Substitutions in a nanobody against a bacterial PIN domain

A glutamate on a helix of the target, a bacterial PIN domain-containing protein, meets tyrosine and arginine side chains from the starting nanobody. The rest of the site mixes nonpolar helical surface with polar and charged residues. All structures and outcomes here come from computation, so they are plausible predictions that no measurement has confirmed.

Target sequence: MRLLLDTPVALWTLTDDPRLSREARDLILDPANEICVSAVTLWEIAIKHGLDRQGMGAMPIGAHEAQVLFSATGYALIPITPEQAVIVETLPRIHADPFDRLLVAQGLTEALVLLTHDAVVASYNTRIIRV

Starting binder: QWQLVESGGGLVQAGGSLRLSCTASGFTFSTLVFGWYRQTAGNEREWVAFIDAGGNTYYADSVEGRFTISRDNAKNTVYLQMNSLKPEDTAVYYCAAYEYNERLATITRYWGQGTPVTVSS

Folding the sequences together gives this model.
Amino acid sequence: MRLLLDTPVALWTLTDDPRLSREARDLILDPANEICVSAVTLWEIAIKHGLDRQGMGAMPIGAHEAQVLFSATGYALIPITPEQAVIVETLPRIHADPFDRLLVAQGLTEALVLLTHDAVVASYNTRIIRV
Amino acid sequence: QWQLVESGGGLVQAGGSLRLSCTASGFTFSTLVFGWYRQTAGNEREWVAFIDAGGNTYYADSVEGRFTISRDNAKNTVYLQMNSLKPEDTAVYYCAAYEYNERLATITRYWGQGTPVTVSS
């Protein structure tokens, strides 16, 4: 399978976070699976890391560090396309998070299986795996 | 047991140069990503440079063109060549190593002890 990690799951791989579930680890470690990380995740990291420097405490690594480490793990870093941005308009209005919605759109257009810990994100379609 | 040992810090006049070294043991050196960080009193550690396993290098804007990161896999050593030093480069410099854990699907970061650098005017 071609797996797309959402931002929290991707970050948990970079920080050895105990919130990374056994199911997620098994899927990521399975050599039959290709692991993808979106440019949206790097963008979200860049924005939230700026907030963390202001004492918000949410993002302990910067986007440059994350980009280098995702490449070092052998994850495929994938860009966003105009088609994916447009398709966001057609998604059900389940929640408002623009990063999550764009990841869902990218999964649909590239036939990626999105991995998420968030039940709301997982409710967008049946191809999303909650981990 | 793993070790990261920094050396080469010291006192230097502005405009001078220093070469920092970080020797790693207890790792498969050629697969690691390495970084240099620096920290001034009362501030968070800031990223300075990275080198990946393939030898690609990345620099913070504040040091680009003045600092060079390199690696010697045969000596298990990463270097930071610091040229055209300025008083604002005064900090404790830390080596970091990043290892992918195939059992956990995660990266672990390891820190050295740090080597102080003082740049006087």

Residues are numbered sequentially along each chain, with no antibody numbering scheme, which makes that glutamate the target's Glu65. Each mutant is made from the best design so far, called the parent, and compared with it.

1. What's the verdict on serine in place of Ala105 in the binder's CDR3 loop? Unfavourable, with far weaker predicted binding. The alanine rests against the target's Arg25, Ile28 and Leu29, whereas the mutant cannot be placed reliably on the target. A hydroxyl may be costly to bury in this largely nonpolar spot. Alanine stays.

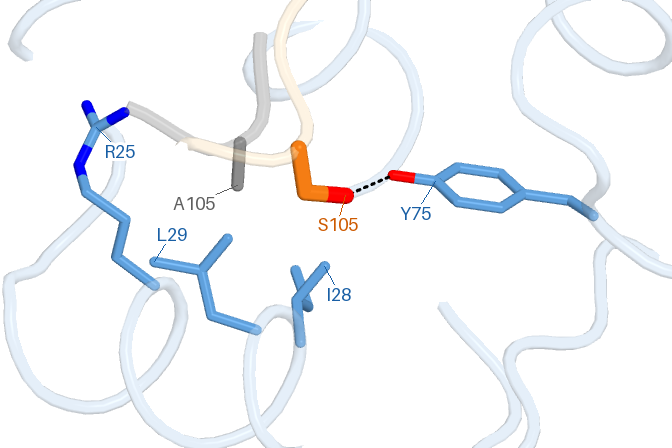
Serine (orange) in place of the binder's Ala105 (gray), with the target's Arg25, Ile28, Leu29 and Tyr75 in blue. Each close-up shows one of several predicted models, with close polar atoms joined by dashes; the description keeps to bonds found in a majority of the models.

2. If the binder carried arginine in place of Leu104 in CDR3, would its predicted binding get stronger? Yes, it would. Leucine makes a backbone hydrogen bond to the target's Arg25. Arginine keeps it and adds a salt bridge to Asp16 in a target loop, which apparently outweighs bringing a positive charge near Arg25. This mutant becomes the parent.

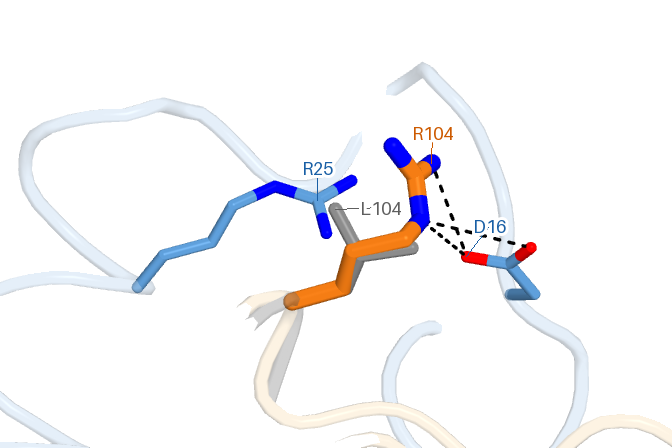
Arginine in place of Leu104, with the target's Asp16 and Arg25.

3. Does the mutant with leucine in place of Ile107 in CDR3 retain less predicted affinity than the parent? No, it retains about the same. Either residue pairs its backbone with that of the target's Thr13 and lies against Leu14, Leu69 and Thr73, as befits such similar side chains. The binder's Phe50 and Arg104 gain packing against the target's Leu69 and Asp16, respectively, without clear benefit. The parent is kept.

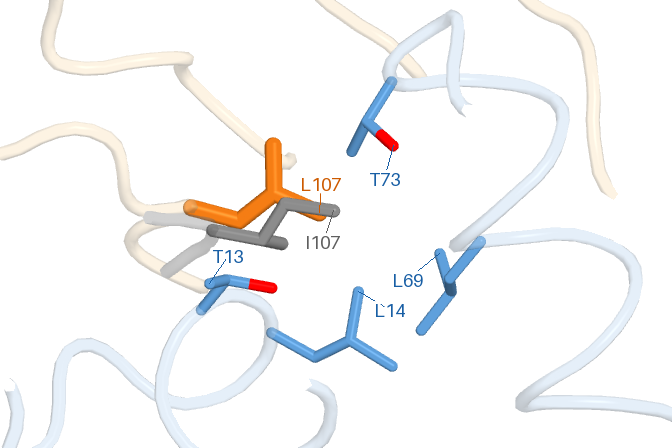
Leucine in place of Ile107, with the target's Thr13, Leu14, Leu69 and Thr73.

4. What's the verdict on glycine in place of Arg109 in CDR3? Neutral: modelled binding is essentially unchanged. The salt bridge to the target's Glu65 disappears, glycine makes no lasting contact, and the binder's Ile107 leaves the target's Leu69. New contacts may compensate, since the binder's Val33 reaches the target's Ala72, and its Tyr100 packs and hydrogen-bonds with the target's Tyr75. The substitution is not carried forward.

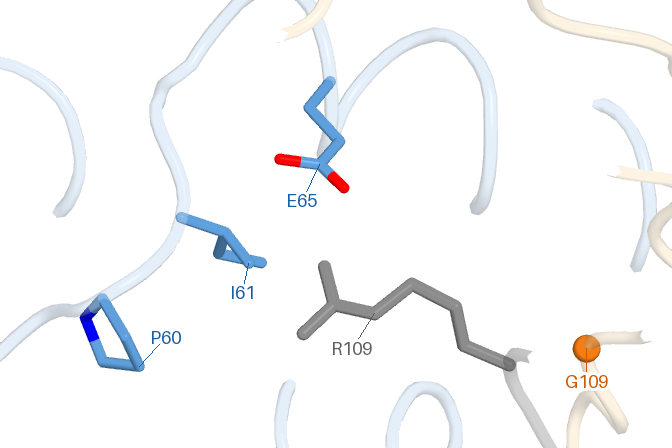
Glycine in place of Arg109, with the target's Pro60, Ile61 and Glu65.

5. If CDR3 carried histidine in place of Thr106, would computed binding get stronger? No, it would weaken sharply. Threonine fits against the target's Thr13 and Asp16 and hydrogen-bonds to the aspartate. Histidine touches Thr15 and Asp16 but makes no such bond, suggesting that its ring cannot reproduce the fit of a compact, hydroxyl-bearing side chain.

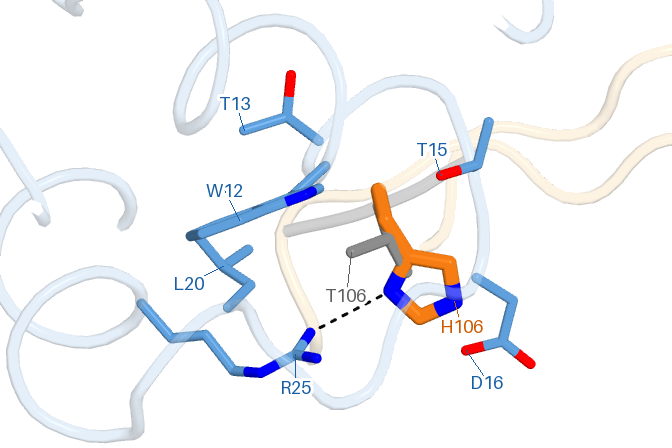
Histidine in place of Thr106, with target residues including Thr13, Thr15 and Asp16.

6. Does the mutant with leucine in place of Tyr58 in CDR2 retain less predicted affinity than the parent? Yes, it retains less. Tyrosine lies against Val68 on a target helix, and leucine touches both Val68 and His64. The contacts alone do not explain the loss, though a broad ring may cover this surface better.

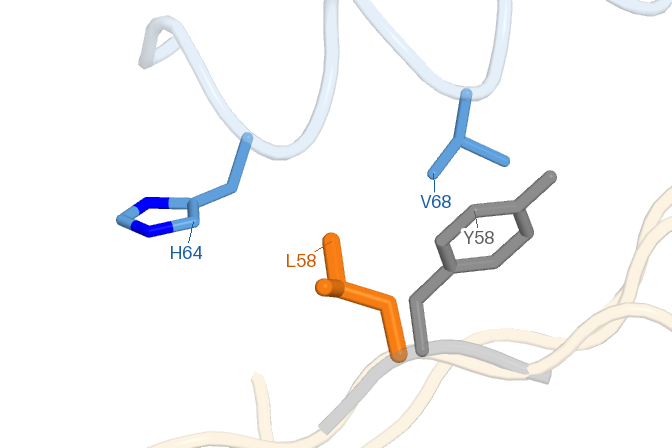
Leucine in place of Tyr58, with the target's His64 and Val68.

7. What's the verdict on isoleucine in place of Glu102 in CDR3? Unfavourable, as binding is expected to weaken. Both residues only graze the target's Leu29, so direct contacts offer no explanation. A charged side chain may simply suit a position at the edge of the interface better than a hydrophobic one.

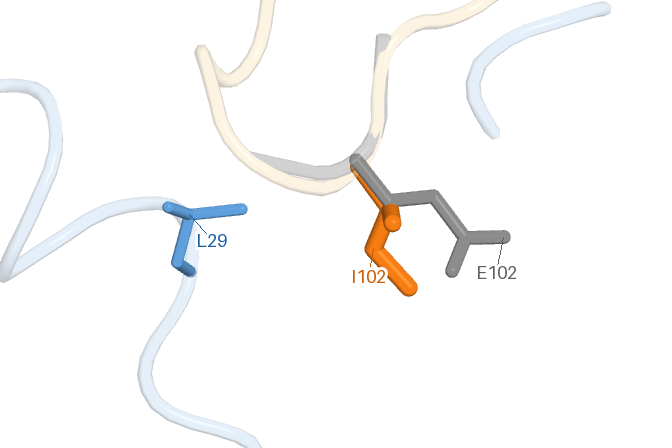
Isoleucine in place of Glu102, with the target's Leu29.

8. If CDR3 carried tyrosine in place of Arg104, would modelled binding get stronger? No, it would become much weaker. The backbone hydrogen bond to the target's Arg25 survives, but the salt bridge to Asp16 is gone. Losing that charge pair probably accounts for part of the drop, and the rigid ring may also fit poorly.

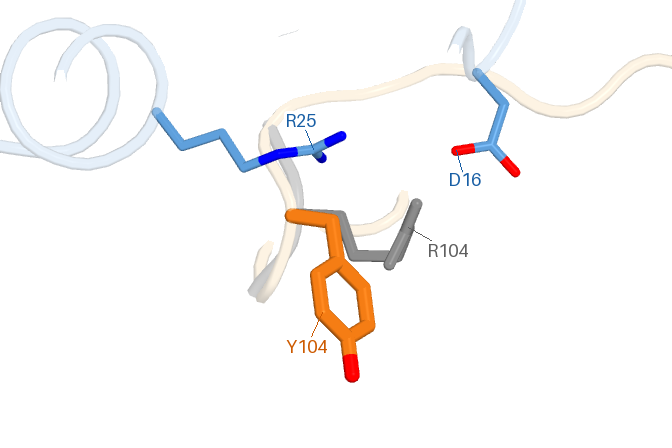
Tyrosine in place of Arg104, with the target's Asp16 and Arg25.

9. Does the mutant with histidine in place of Arg104 retain less predicted affinity than the parent? Yes, it holds less. Histidine, shorter and mostly uncharged, also keeps the backbone bond to the target's Arg25 and loses the bridge to Asp16. New packing between the binder's Tyr37 and the target's Glu65 does not make up the difference. Arginine's lead over leucine, tyrosine and histidine points to the value of a long, positive side chain.

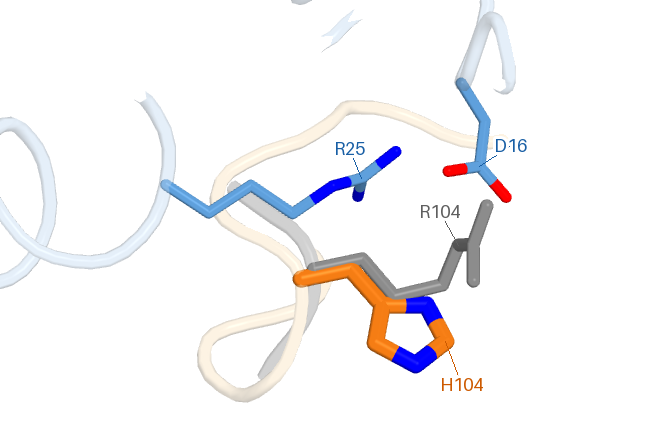
Histidine in place of Arg104, with the target's Asp16 and Arg25.

10. What's the verdict on lysine in place of Thr106 in CDR3? Strongly unfavourable, with far weaker computed binding. Threonine sits against the target's Thr13 and hydrogen-bonds to Asp16, while the mutant yields no trustworthy bound arrangement. Lysine could in principle pair with an aspartate but, like histidine, may be too large here.

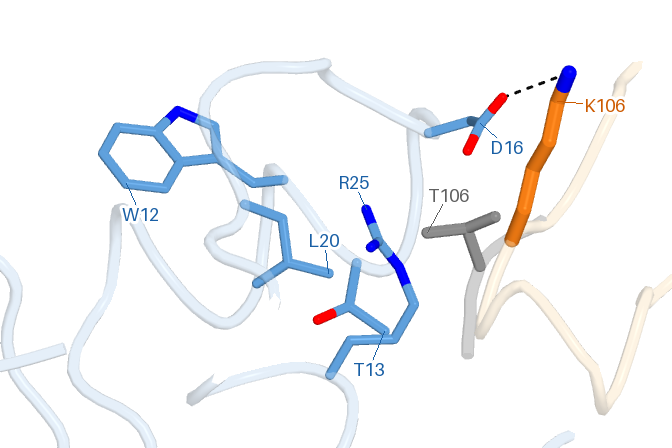
Lysine in place of Thr106, with target residues including Thr13, Asp16 and Arg25.

11. If CDR3 carried isoleucine in place of Ala105, would predicted binding get stronger? No, it would fall steeply. Like alanine, isoleucine touches the target's Ile28 and Leu29. However, the binder's Thr106 loses its hydrogen bond to the target's Asp16, and its Ile107 loses the backbone bond to the target's Thr13. The charge of the binder's Arg104 also moves away from the target's Arg25. The extra bulk seems to push the loop out of position.

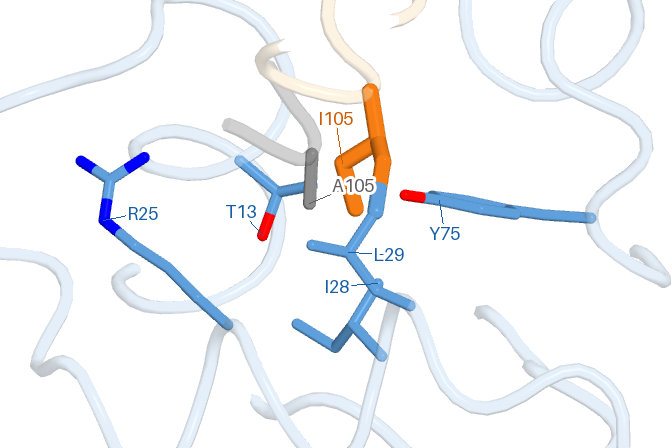
Isoleucine in place of Ala105, with target residues including Thr13, Ile28 and Leu29.

12. Does the mutant with proline in place of Ala53 in CDR2 retain less predicted affinity than the parent? No, it holds more. Neither residue is in steady contact with the target. Elsewhere, the binder's Val33 gains contact with the target's Leu69, while its Ile107 parts from the target's Thr73. These shifts do not clearly explain the gain, though proline may stiffen CDR2 in a useful shape. This mutant becomes the parent.

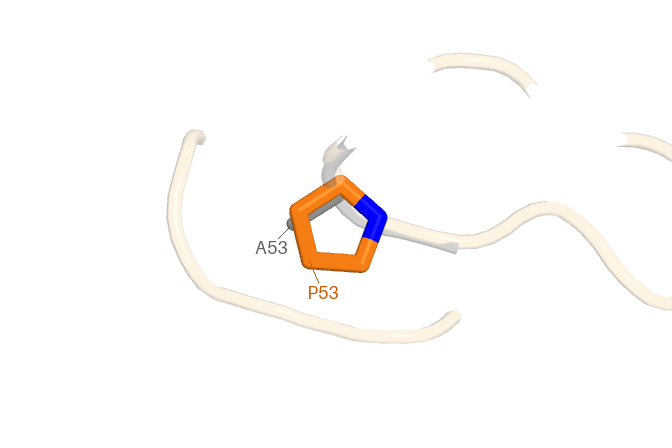
Proline in place of Ala53, with no target residue near enough to be drawn.

13. What's the verdict on histidine in place of Ile107 in CDR3? Favourable: modelled binding improves. Histidine preserves the backbone pairing with the target's Thr13 and Asp16 and the packing against Leu14 and Leu69. It adds a hydrogen bond to Thr73, a plausible source of the gain, since isoleucine and leucine side chains cannot make one. Elsewhere, the binder's Glu44 and Phe50 reach the target's Arg53 and His64, respectively, its Arg109 hydrogen-bonds to the target's Pro60 backbone, and its Ala105 leaves the target's Arg25. The substitution is carried forward.

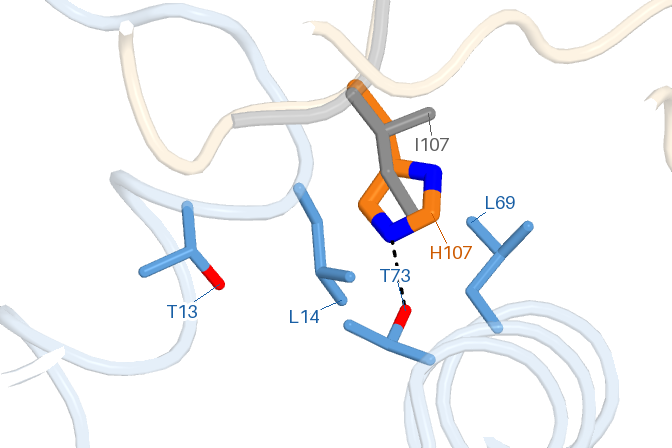
Histidine in place of Ile107, with the target's Thr13, Leu14, Leu69 and Thr73.

14. If CDR3 carried arginine in place of Tyr98, would computed binding get stronger? No, it would weaken greatly. Tyrosine hydrogen-bonds to the target's Glu65 and lies against both Glu65 and Leu69. The mutant has no dependable docked structure, so the cause is uncertain, but a flexible, charged chain probably cannot replace the ring's packing, even beside a glutamate.

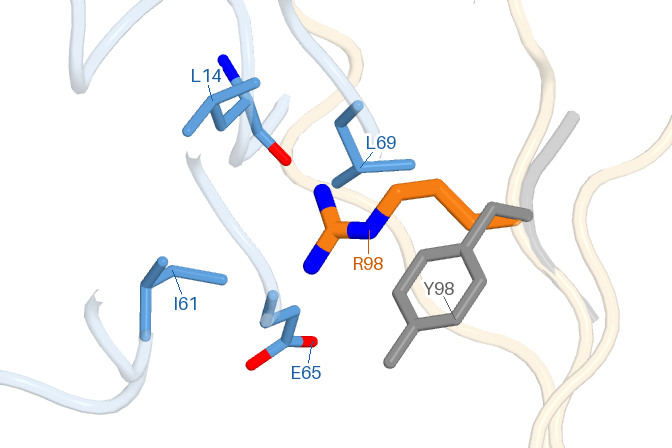
Arginine in place of Tyr98, overlaid on the parent's pose, with the target's Leu14, Ile61, Glu65 and Leu69.

15. Does the mutant with leucine in place of Arg103 in CDR3 retain less predicted affinity than the parent? Yes, it retains less. Arginine only brushes the target's Leu29, and leucine brushes Arg25 and Leu29. The effect may be indirect, as the binder's Arg104 stops packing against the target's Arg25 and its Arg109 loses the bond to the target's Pro60 backbone. Arginine stays.

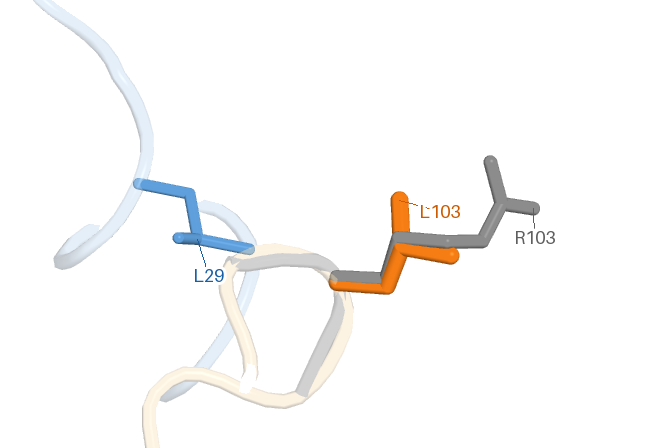
Leucine in place of Arg103, with the target's Leu29.

The best design overall is mutant 13, with proline in place of Ala53, arginine in place of Leu104 and histidine in place of Ile107. It is predicted to bind far better than the starting design, and its interface is modelled with confidence.

Its sequence: QWQLVESGGGLVQAGGSLRLSCTASGFTFSTLVFGWYRQTAGNEREWVAFIDPGGNTYYADSVEGRFTISRDNAKNTVYLQMNSLKPEDTAVYYCAAYEYNERRATHTRYWGQGTPVTVSS

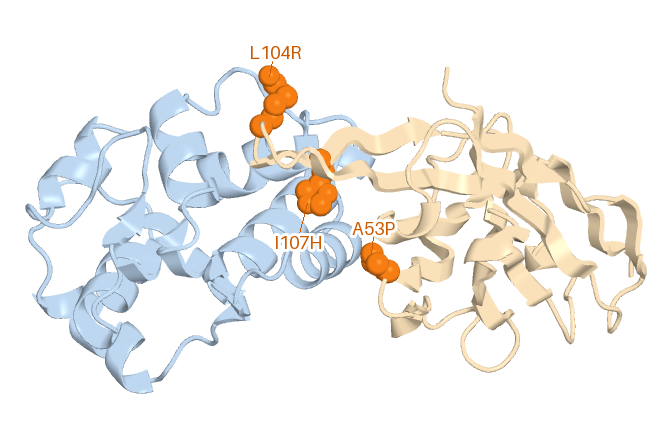
The whole final complex, with the target in pale blue, the binder in pale orange and the side chains that differ from the start as orange spheres.

What the predictions favour for this target is a closely fitted CDR3. They prefer a long, positive side chain at binder position 104 for the target's Asp16, a tiny nonpolar one at 105 against Ile28 and Leu29, and a compact hydrogen-bond donor at 106, also for Asp16. Position 107 does best with a residue that keeps its packing and backbone pairing while hydrogen-bonding to the target's Thr73.

Along the target's helix from His64 to Leu69, the predictions favour tyrosine at binder positions 58 and 98. The binder's Tyr37, Trp47 and Phe50 also line this surface but are untested, while the salt bridge from its Arg109 appears dispensable. Away from the main contacts, proline is preferred at binder position 53. The substitutions to avoid, on these predictions, are added bulk at 105 or 106, a hydroxyl at 105, uncharged residues at 104, hydrophobic replacements at 102 or 103, and a positive charge at 98 or 106, however near an acidic target residue lies.